# Designing a minibinder against a PaaI family thioesterase

The target is a PaaI family thioesterase from Xanthobacter.

Target sequence: MAPQLPAPPNGYEPLFAGHLGFSGLTGPYFVRMGEGAPVLGFRVEERHLNPSGVCHGGALAAFADYLAVIVRHVAGATDFSTPTVTLSIDYLAPVPLGSWVELNGRLLRRTKSLLFGDGIMQVDGAVVTRVDAIFTLGRPRADLGFDIPPGVVSAV

Starting binder: MDYGELDPDDREALEEYVQTPNTEGVENPDGEPLTPEERERLEEYDRQKRAAQVETVLRAYER

Computed backbone of the complex, before any changes:
Amino acid sequence: MAPQLPAPPNGYEPLFAGHLGFSGLTGPYFVRMGEGAPVLGFRVEERHLNPSGVCHGGALAAFADYLAVIVRHVAGATDFSTPTVTLSIDYLAPVPLGSWVELNGRLLRRTKSLLFGDGIMQVDGAVVTRVDAIFTLGRPRADLGFDIPPGVVSAV
Amino acid sequence: MDYGELDPDDREALEEYVQTPNTEGVENPDGEPLTPEERERLEEYDRQKRAAQVETVLRAYER
């Protein structure tokens, strides 16, 4: 039996309302609301590891794509789809098993057609990954399940 | 994906994006702070990377 991993740090709540295919395989993911942009988090588990025993770059890339959640929220665009046009990732340090990885993102600009964002992933305050992305500001959608749960948003 | 057409505001935003570095908090692998020269080199890397991303967007929207 694998050891149980620590609970998320204080203030984090489950990010998605349920199993959502790929996010169910690559997560679980969490969100911490605050005065600024929401912060996303996940714990590196054995299923995320590469053969060298550190977090797979692909697992970090899956997490990086959720920068869209942050920028969509800050832009007031949570009822729109935001397909990724380009996602660029710089891997700066290995991320060990058991690490709590936090994604801090910023909305750079919202236009009629586009959302611009960047961010960093940190472990214990050290930057381990950088993320840069442009998303399409797409069609309005009712509820995708790929967003911050309403109860978590209102608790801020 | 139907990208539509970029207006002048979209194009201005693409240009601003290229000029906005993402270097805050980045350190050398040994944990030492970046020197000003190292930070400038990282900012130039960011500008080049973002210029390539912008070219991708422009090609997608102007087909």
């Amino acid at each position: 039996m694998a050891p149980q991993l620590p609970a998320p740090p204080n203030g984090y709540e489950p990010l998605f309302a349920g199993h959502l295919g790929f996010s169910g395989l690559t997560g679980p993911y969490f969100v911490r609301m605050g005065e600024g942009a929401p912060v996303l988090g996940f714990r590196v588990e054995e299923r995320h590891l590469n053969p060298s025993g550190v977090c797979h770059g692909g697992a970090l890339a899956a997490f990086a794509d959720y920068l869209a959640v942050i920028v969509r929220h800050v832009a007031g665009a949570t009822d729109f789809s935001t397909p990724t046009v380009t996602l660029s990732i710089d891997y700066l340090a290995p991320v060990p098993l058991g690490s709590w990885v936090e994604l801090n993102g910023r909305l750079l600009r919202r236009t009629k057609s586009l959302l611009f964002g960047d961010g960093i992933m940190q472990v214990d305050g050290a930057v381990v990954t950088r993320v840069d992305a442009i998303f399409t500001l797409g069609r309005p959608r009712a509820d995708l399940g790929f967003d911050i749960p309403p109860g978590v948003v209102s608790a801020v | 994906m139907d990208y539509g057409e970029l207006d002048p505001d979209d194009r201005e935003a693409l240009e601003e994006y290229v000029q906005t570095p993402n270097t805050e908090g980045v350190e050398n692998p040994d944990g030492e702070p970046l020197t000003p020269e190292e930070r400038e080199r990282l900012e130039e890397y960011d500008r080049q990377k973002r210029a390539a991303q912008v070219e991708t967007v422009l090609r997608a929207y102007e087909r």

Nothing here was tested in an experiment: all structures and effects on binding are computed predictions.

## Helix 1 and its flanking loops

The first mutant, L6M+D9G, reduces predicted binding. The binder's Asp9, in helix 1, forms a salt bridge with target Arg109, which glycine cannot keep. In the preceding loop, Leu6 only grazes target Ser113 and Leu114, and methionine finds no lasting contact. The lost charge pair is a plausible cause, though either edit could contribute.

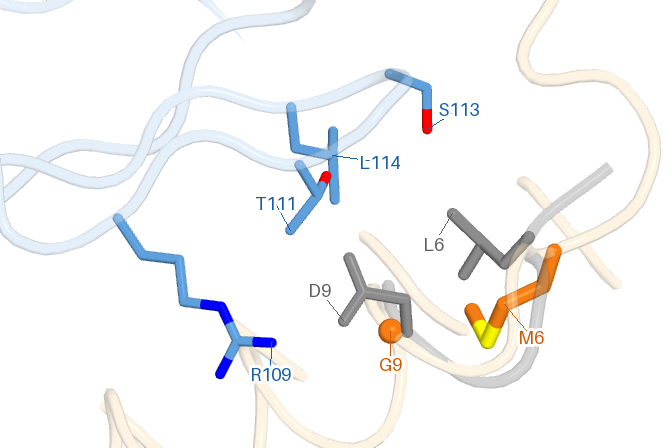
L6M+D9G near target Arg109, Thr111, Ser113 and Leu114, with old side chains gray, new ones orange and target residues blue. In every panel, a dashed line is a polar contact in that particular model; the discussion ignores those that don't recur across predictions.

L14R+N22P comes out far behind in the prediction. Binder Leu14 lies against target Leu114 and Phe116; arginine brings a charge to this nonpolar patch and keeps only Phe116. In the loop after helix 1, Asn22 hydrogen-bonds to the backbone of target Gly119 and Val131, and through its own backbone to Arg130. Proline, with neither a side-chain amide nor a backbone NH, loses these bonds.

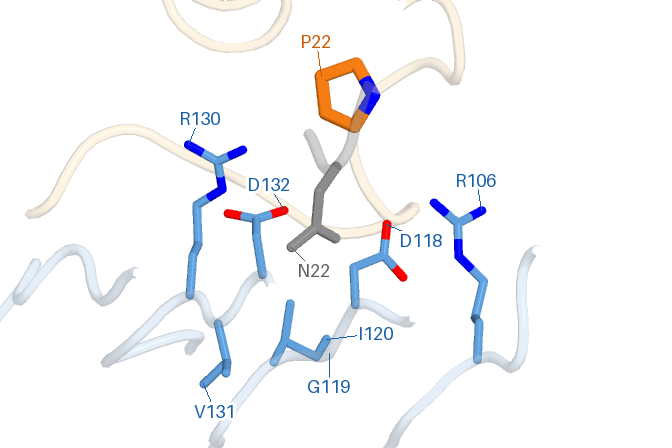
N22P beside target Asp118, Gly119, Arg130 and Val131.

With L14V+Y17E, predicted binding is greatly reduced. The model no longer places the binder with confidence, so new contacts cannot be read. Originally, binder Tyr17 in helix 1 rests on target Leu108, Phe116 and Ile134. Shortening Leu14 while replacing this ring with a carboxylate probably undermines the hydrophobic core of the interface.

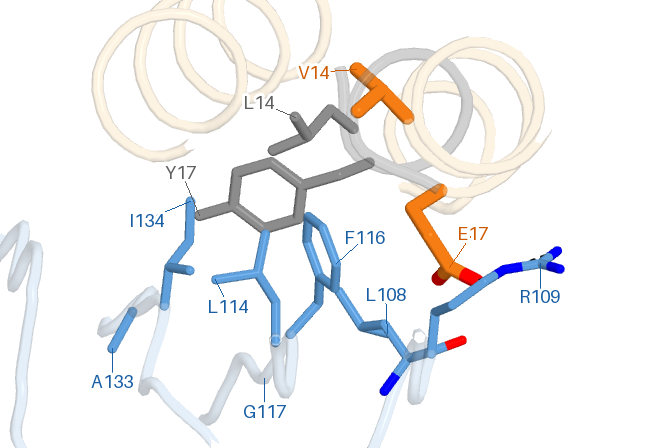
L14V+Y17E with target Leu108, Leu114, Phe116 and Ile134.

The predicted effect of L6F+E24Y is negative. Binder Phe6 only skims target Leu114. Loop residue Glu24 hardly reaches the target, whereas tyrosine settles against Arg106, Gly119 and Ile120. Meanwhile, binder Tyr61 loses its hold on target Leu114 and Thr136, so the added contact may come at a cost elsewhere.

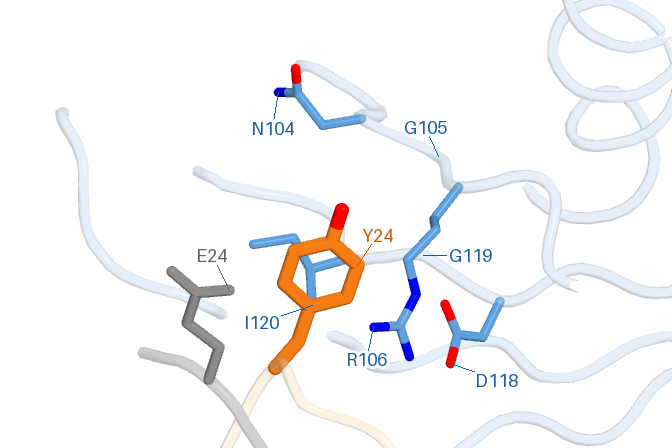
E24Y near target Arg106, Gly119 and Ile120.

T20D alone reduces predicted binding. Thr20, just past the binder's helix 1, leans on target Leu108, and aspartate gives up that contact. Neighboring Pro21 and Asn22 also lose hydrogen bonds to target Arg106 and Gly119, respectively. A charge beside the leucine appears to unsettle the loop.

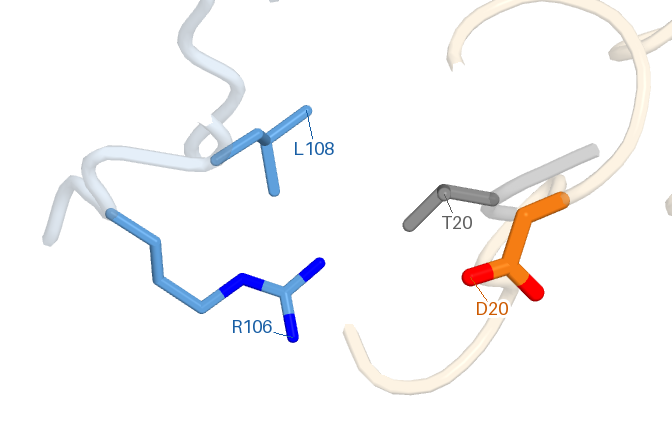
T20D with target Arg106 and Leu108.

## Helix 2 and the connecting loop

N22F+Y61K has a large negative predicted effect. Binder Phe22 spreads over target Asp118, Gly119, Ile120 and Arg130 but cannot make asparagine's side-chain hydrogen bonds. At the end of helix 2, Tyr61 covers target Leu114 and hydrogen-bonds to Thr136, while lysine merely brushes Ser113. Both edits remove plausible anchors, and their costs cannot be separated.

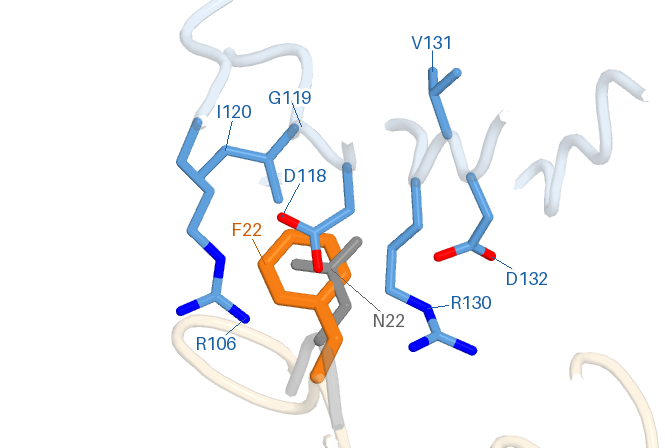
N22F among target Asp118, Gly119, Ile120 and Arg130.

Predicted binding falls sharply with T20L+V57A. Binder Leu20 still meets target Leu108, and Ala57 in helix 2 still meets Ile134. Elsewhere, binder Gln53 and Tyr61 lose hydrogen bonds to target Asp132 and Thr136, and Leu14 leaves Leu114. Enlarging one side chain and shrinking another may change how the helices sit.

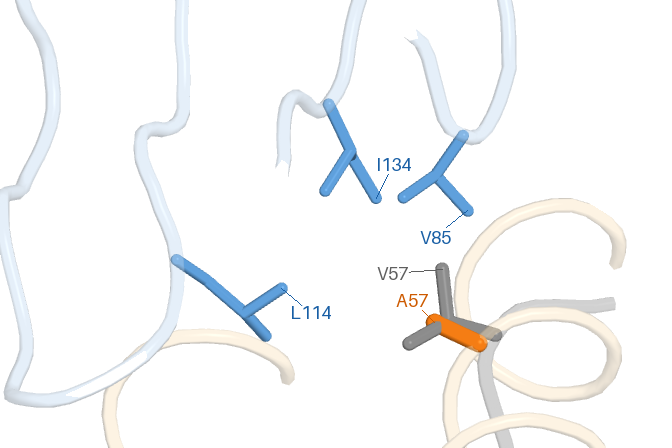
V57A near target Val85, Leu114 and Ile134.

D9S+E24Y comes out behind in the prediction. Binder Tyr24 again reaches target Arg106 and Ile120, but neutral Ser9 forfeits the salt bridge to Arg109. Each mutant that removes Asp9 or adds Tyr24 has another edit too, so neither change is isolated.

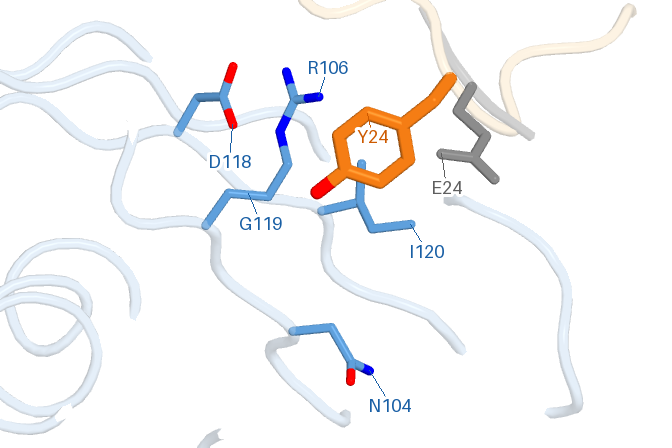
E24Y beside target Arg106 and Ile120.

P29E+Y61F improves predicted binding and becomes the working design. Binder position 29, in the connecting loop, has no stable target contact as either residue. Phe61 keeps the ring against target Leu114 and rests on Thr136 instead of hydrogen-bonding to it. The hydroxyl thus seems dispensable, and omitting it may save a desolvation cost, although Glu29 could contribute indirectly.

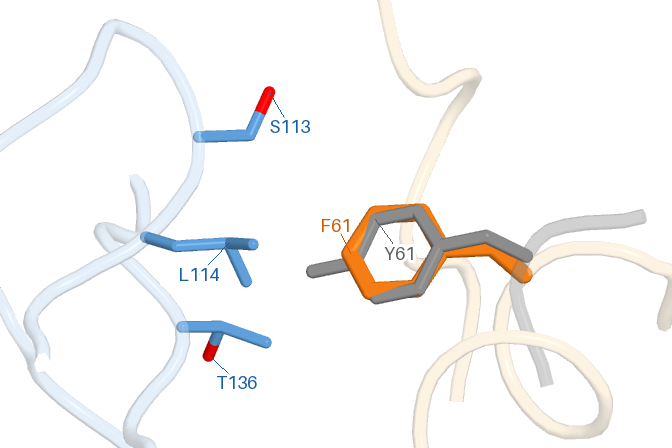
Y61F with target Ser113, Leu114 and Thr136.

## The helix faces against the target's strands

Made on this new working design, L14V reduces predicted binding. Binder Val14 retains target Phe116 but no longer reaches Leu114. Binder Leu6 and Thr20 also lose their nonpolar contacts, and a new salt bridge from Glu12 to target Arg109 does not compensate. Leucine's length seems to matter along with its hydrophobicity.

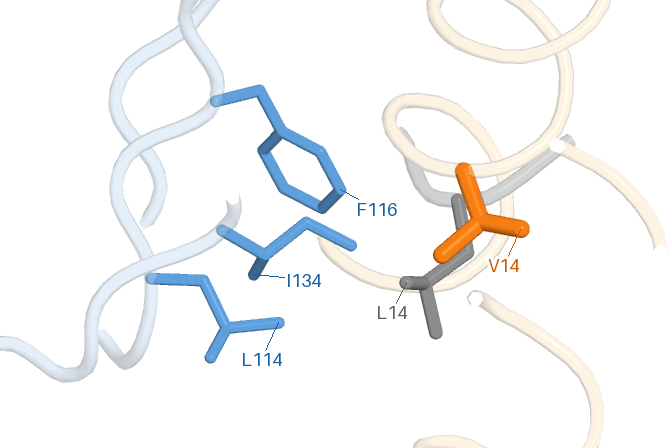
L14V near target Leu114, Phe116 and Ile134.

For Y17H, the predicted effect is strongly negative. The binder's smaller, more polar histidine keeps target Phe116 and Ile134 but misses Leu108. The following loop loosens too: Thr20 leaves target Leu108, and Pro21 and Asn22 lose bonds to Arg106 and Gly119. Tyrosine probably both fills this patch and supports the loop.

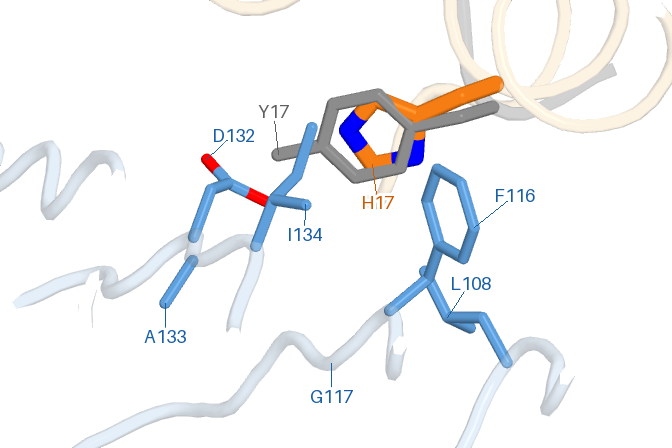
Y17H among target Leu108, Phe116 and Ile134.

L42K+R50K falls behind the working design in the prediction. In helix 2, binder Leu42 lies along target Arg130; lysine loses that contact and may be repelled by the like charge. Binder Arg50 forms salt bridges with target Asp118 and Asp132, while Lys50 keeps only Asp132. Binder Asn22 gains hydrogen bonds to target Val131 and Asp132.

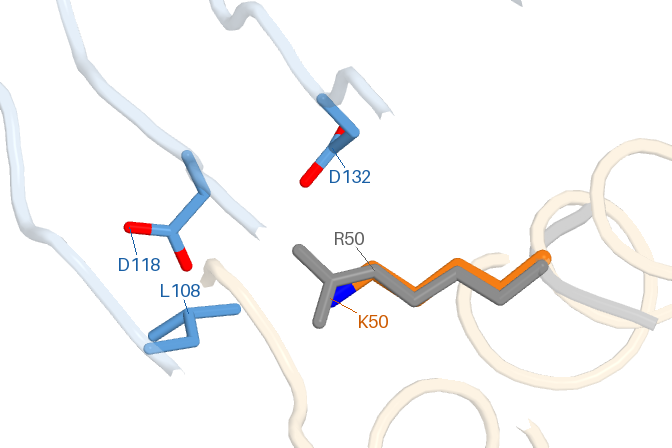
R50K with target Leu108, Asp118 and Asp132.

A13L greatly reduces predicted binding. The binder's Ala13 fits against target Arg109 and Phe116, but leucine keeps only Arg109. Binder Asp9 loses its salt bridge, and Leu14 loses target Leu114. The likely explanation is crowding, with the larger side chain pushing helix 1 out of place.

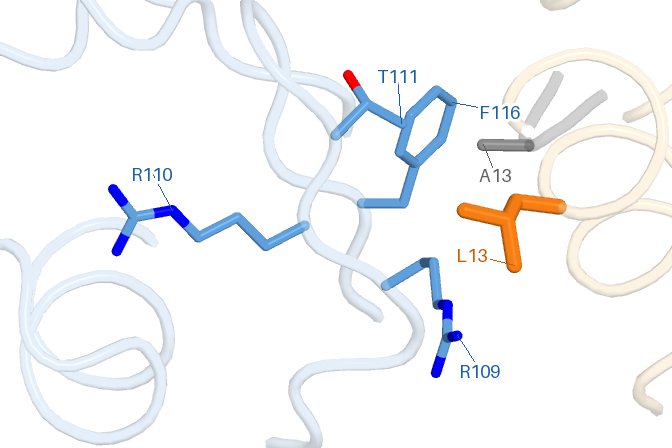
A13L near target Arg109, Thr111 and Phe116.

P21L+K49N leaves predicted binding essentially unchanged and is not kept. Binder residue 21 bonds to target Arg106 through its backbone, which leucine preserves. In helix 2, Asn49 trades lysine's salt bridges with target Asp90 and Asp132 for a hydrogen bond to Ser88. It also removes a positive charge near target Arg130, so losses and gains may cancel.

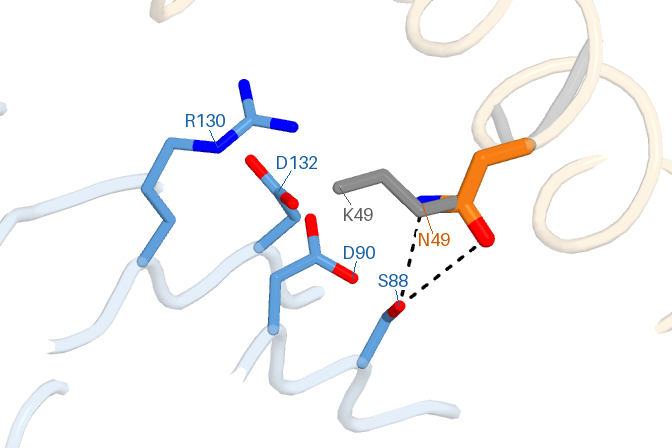
K49N among target Ser88, Asp90, Arg130 and Asp132.

R50K alone comes out ahead in the prediction and joins the working design. Binder Lys50 again gives up target Asp118 while lying against Asp132 and keeping that salt bridge. Asn22 again gains bonds to target Val131 and Asp132, perhaps because the slimmer lysine leaves it room. The comparison points to L42K as the liability in the earlier pair.

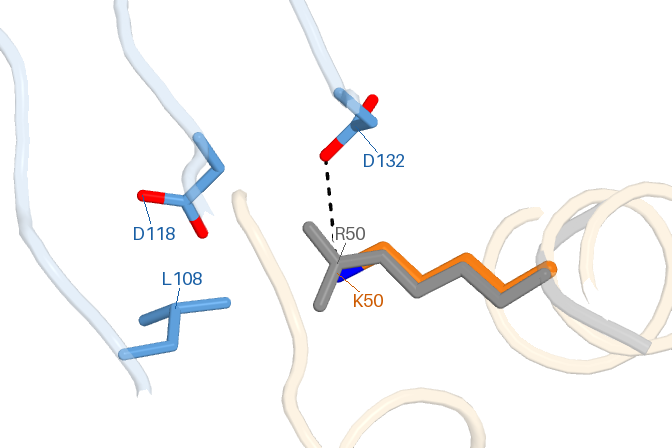
R50K on its own, beside target Asp118 and Asp132.

## The N-terminal loop and the helices

With E5R, predicted binding is about the same, and the edit is not adopted. This binder loop position only grazes target Ser113 with either charge. Binder Asp10 loses a hydrogen bond to the Ser113 backbone at no evident cost.

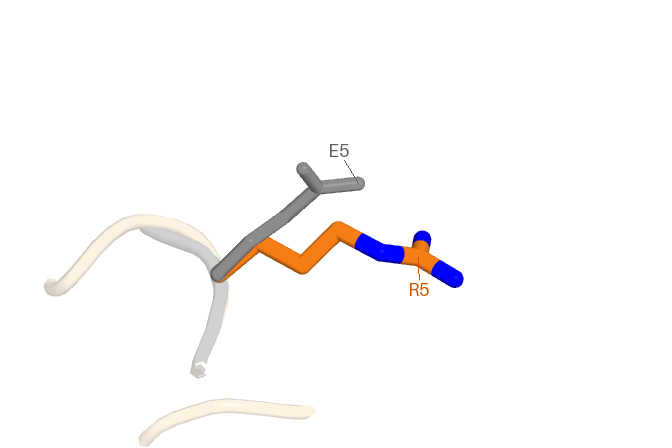
E5R, with no target residue close enough to draw.

The predicted effect of R11K is neutral, so the working design keeps arginine. Neither side chain at this helix 1 position engages the target steadily, and the charge is conserved.

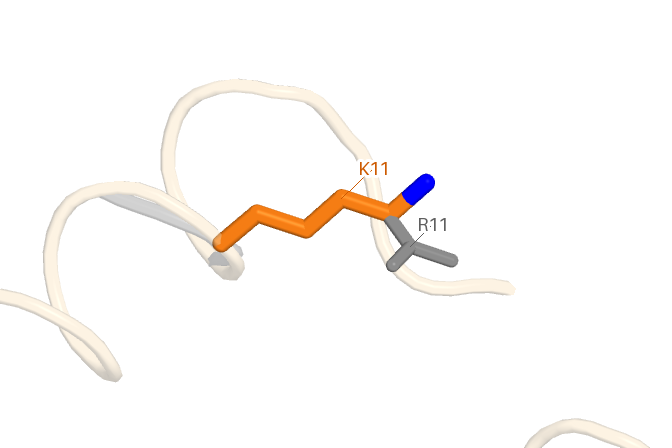
R11K, with no target residue within drawing range.

L58K finishes level in the prediction and is also left out. This helix 2 position has no persistent target contact before or after, which probably explains why it tolerates a charge. Binder Leu6 slips off target Leu114 without an evident penalty.

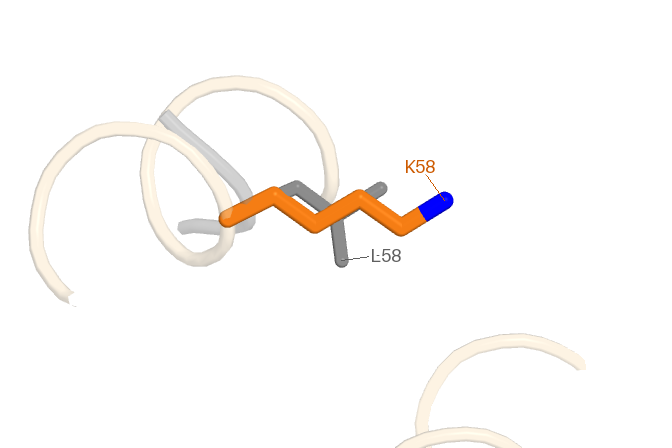
L58K, with no target residue near enough to show.

## What the target wants from a binder

The best design carries P29E+R50K+Y61F. Its predicted binding is greatly improved over the start, and its interface is modelled with confidence.

Final binder: MDYGELDPDDREALEEYVQTPNTEGVENEDGEPLTPEERERLEEYDRQKKAAQVETVLRAFER

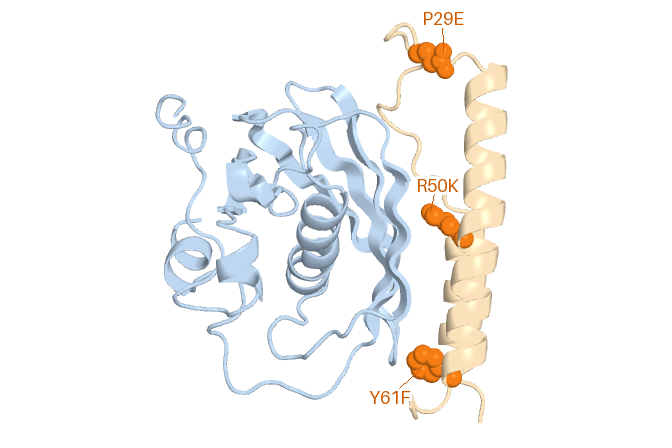
The whole final complex, with the target pale blue, the binder pale orange and side chains that differ from the start as orange spheres.

The predictions favor a closely fitted nonpolar surface over target Leu108, Leu114, Phe116 and Ile134. On the binder, this means a small alanine at 13, a full-length leucine at 14 and tyrosine's large ring at 17. Thr20, Val57 and Phe61 complete the patch, though the evidence for the last two comes from paired edits.

Around that core, the predictions favor polar partners: acidic binder residues such as Asp9 facing target Arg109, Asn22 bonding to the target's backbone, and lysine over arginine at 50 beside target Asp132. Leucine is preferred to lysine at binder position 42, next to target Arg130. Binder positions 5, 11 and 58 tolerate the edits tried, as do 21 and 49 when changed together.

The predictions argue against bulk at binder position 13, shorter or more polar side chains at 14 and 17, and a negative charge at 20. They also give no support to larger rings at 22 or 24, where the mutants gain packing yet come out behind.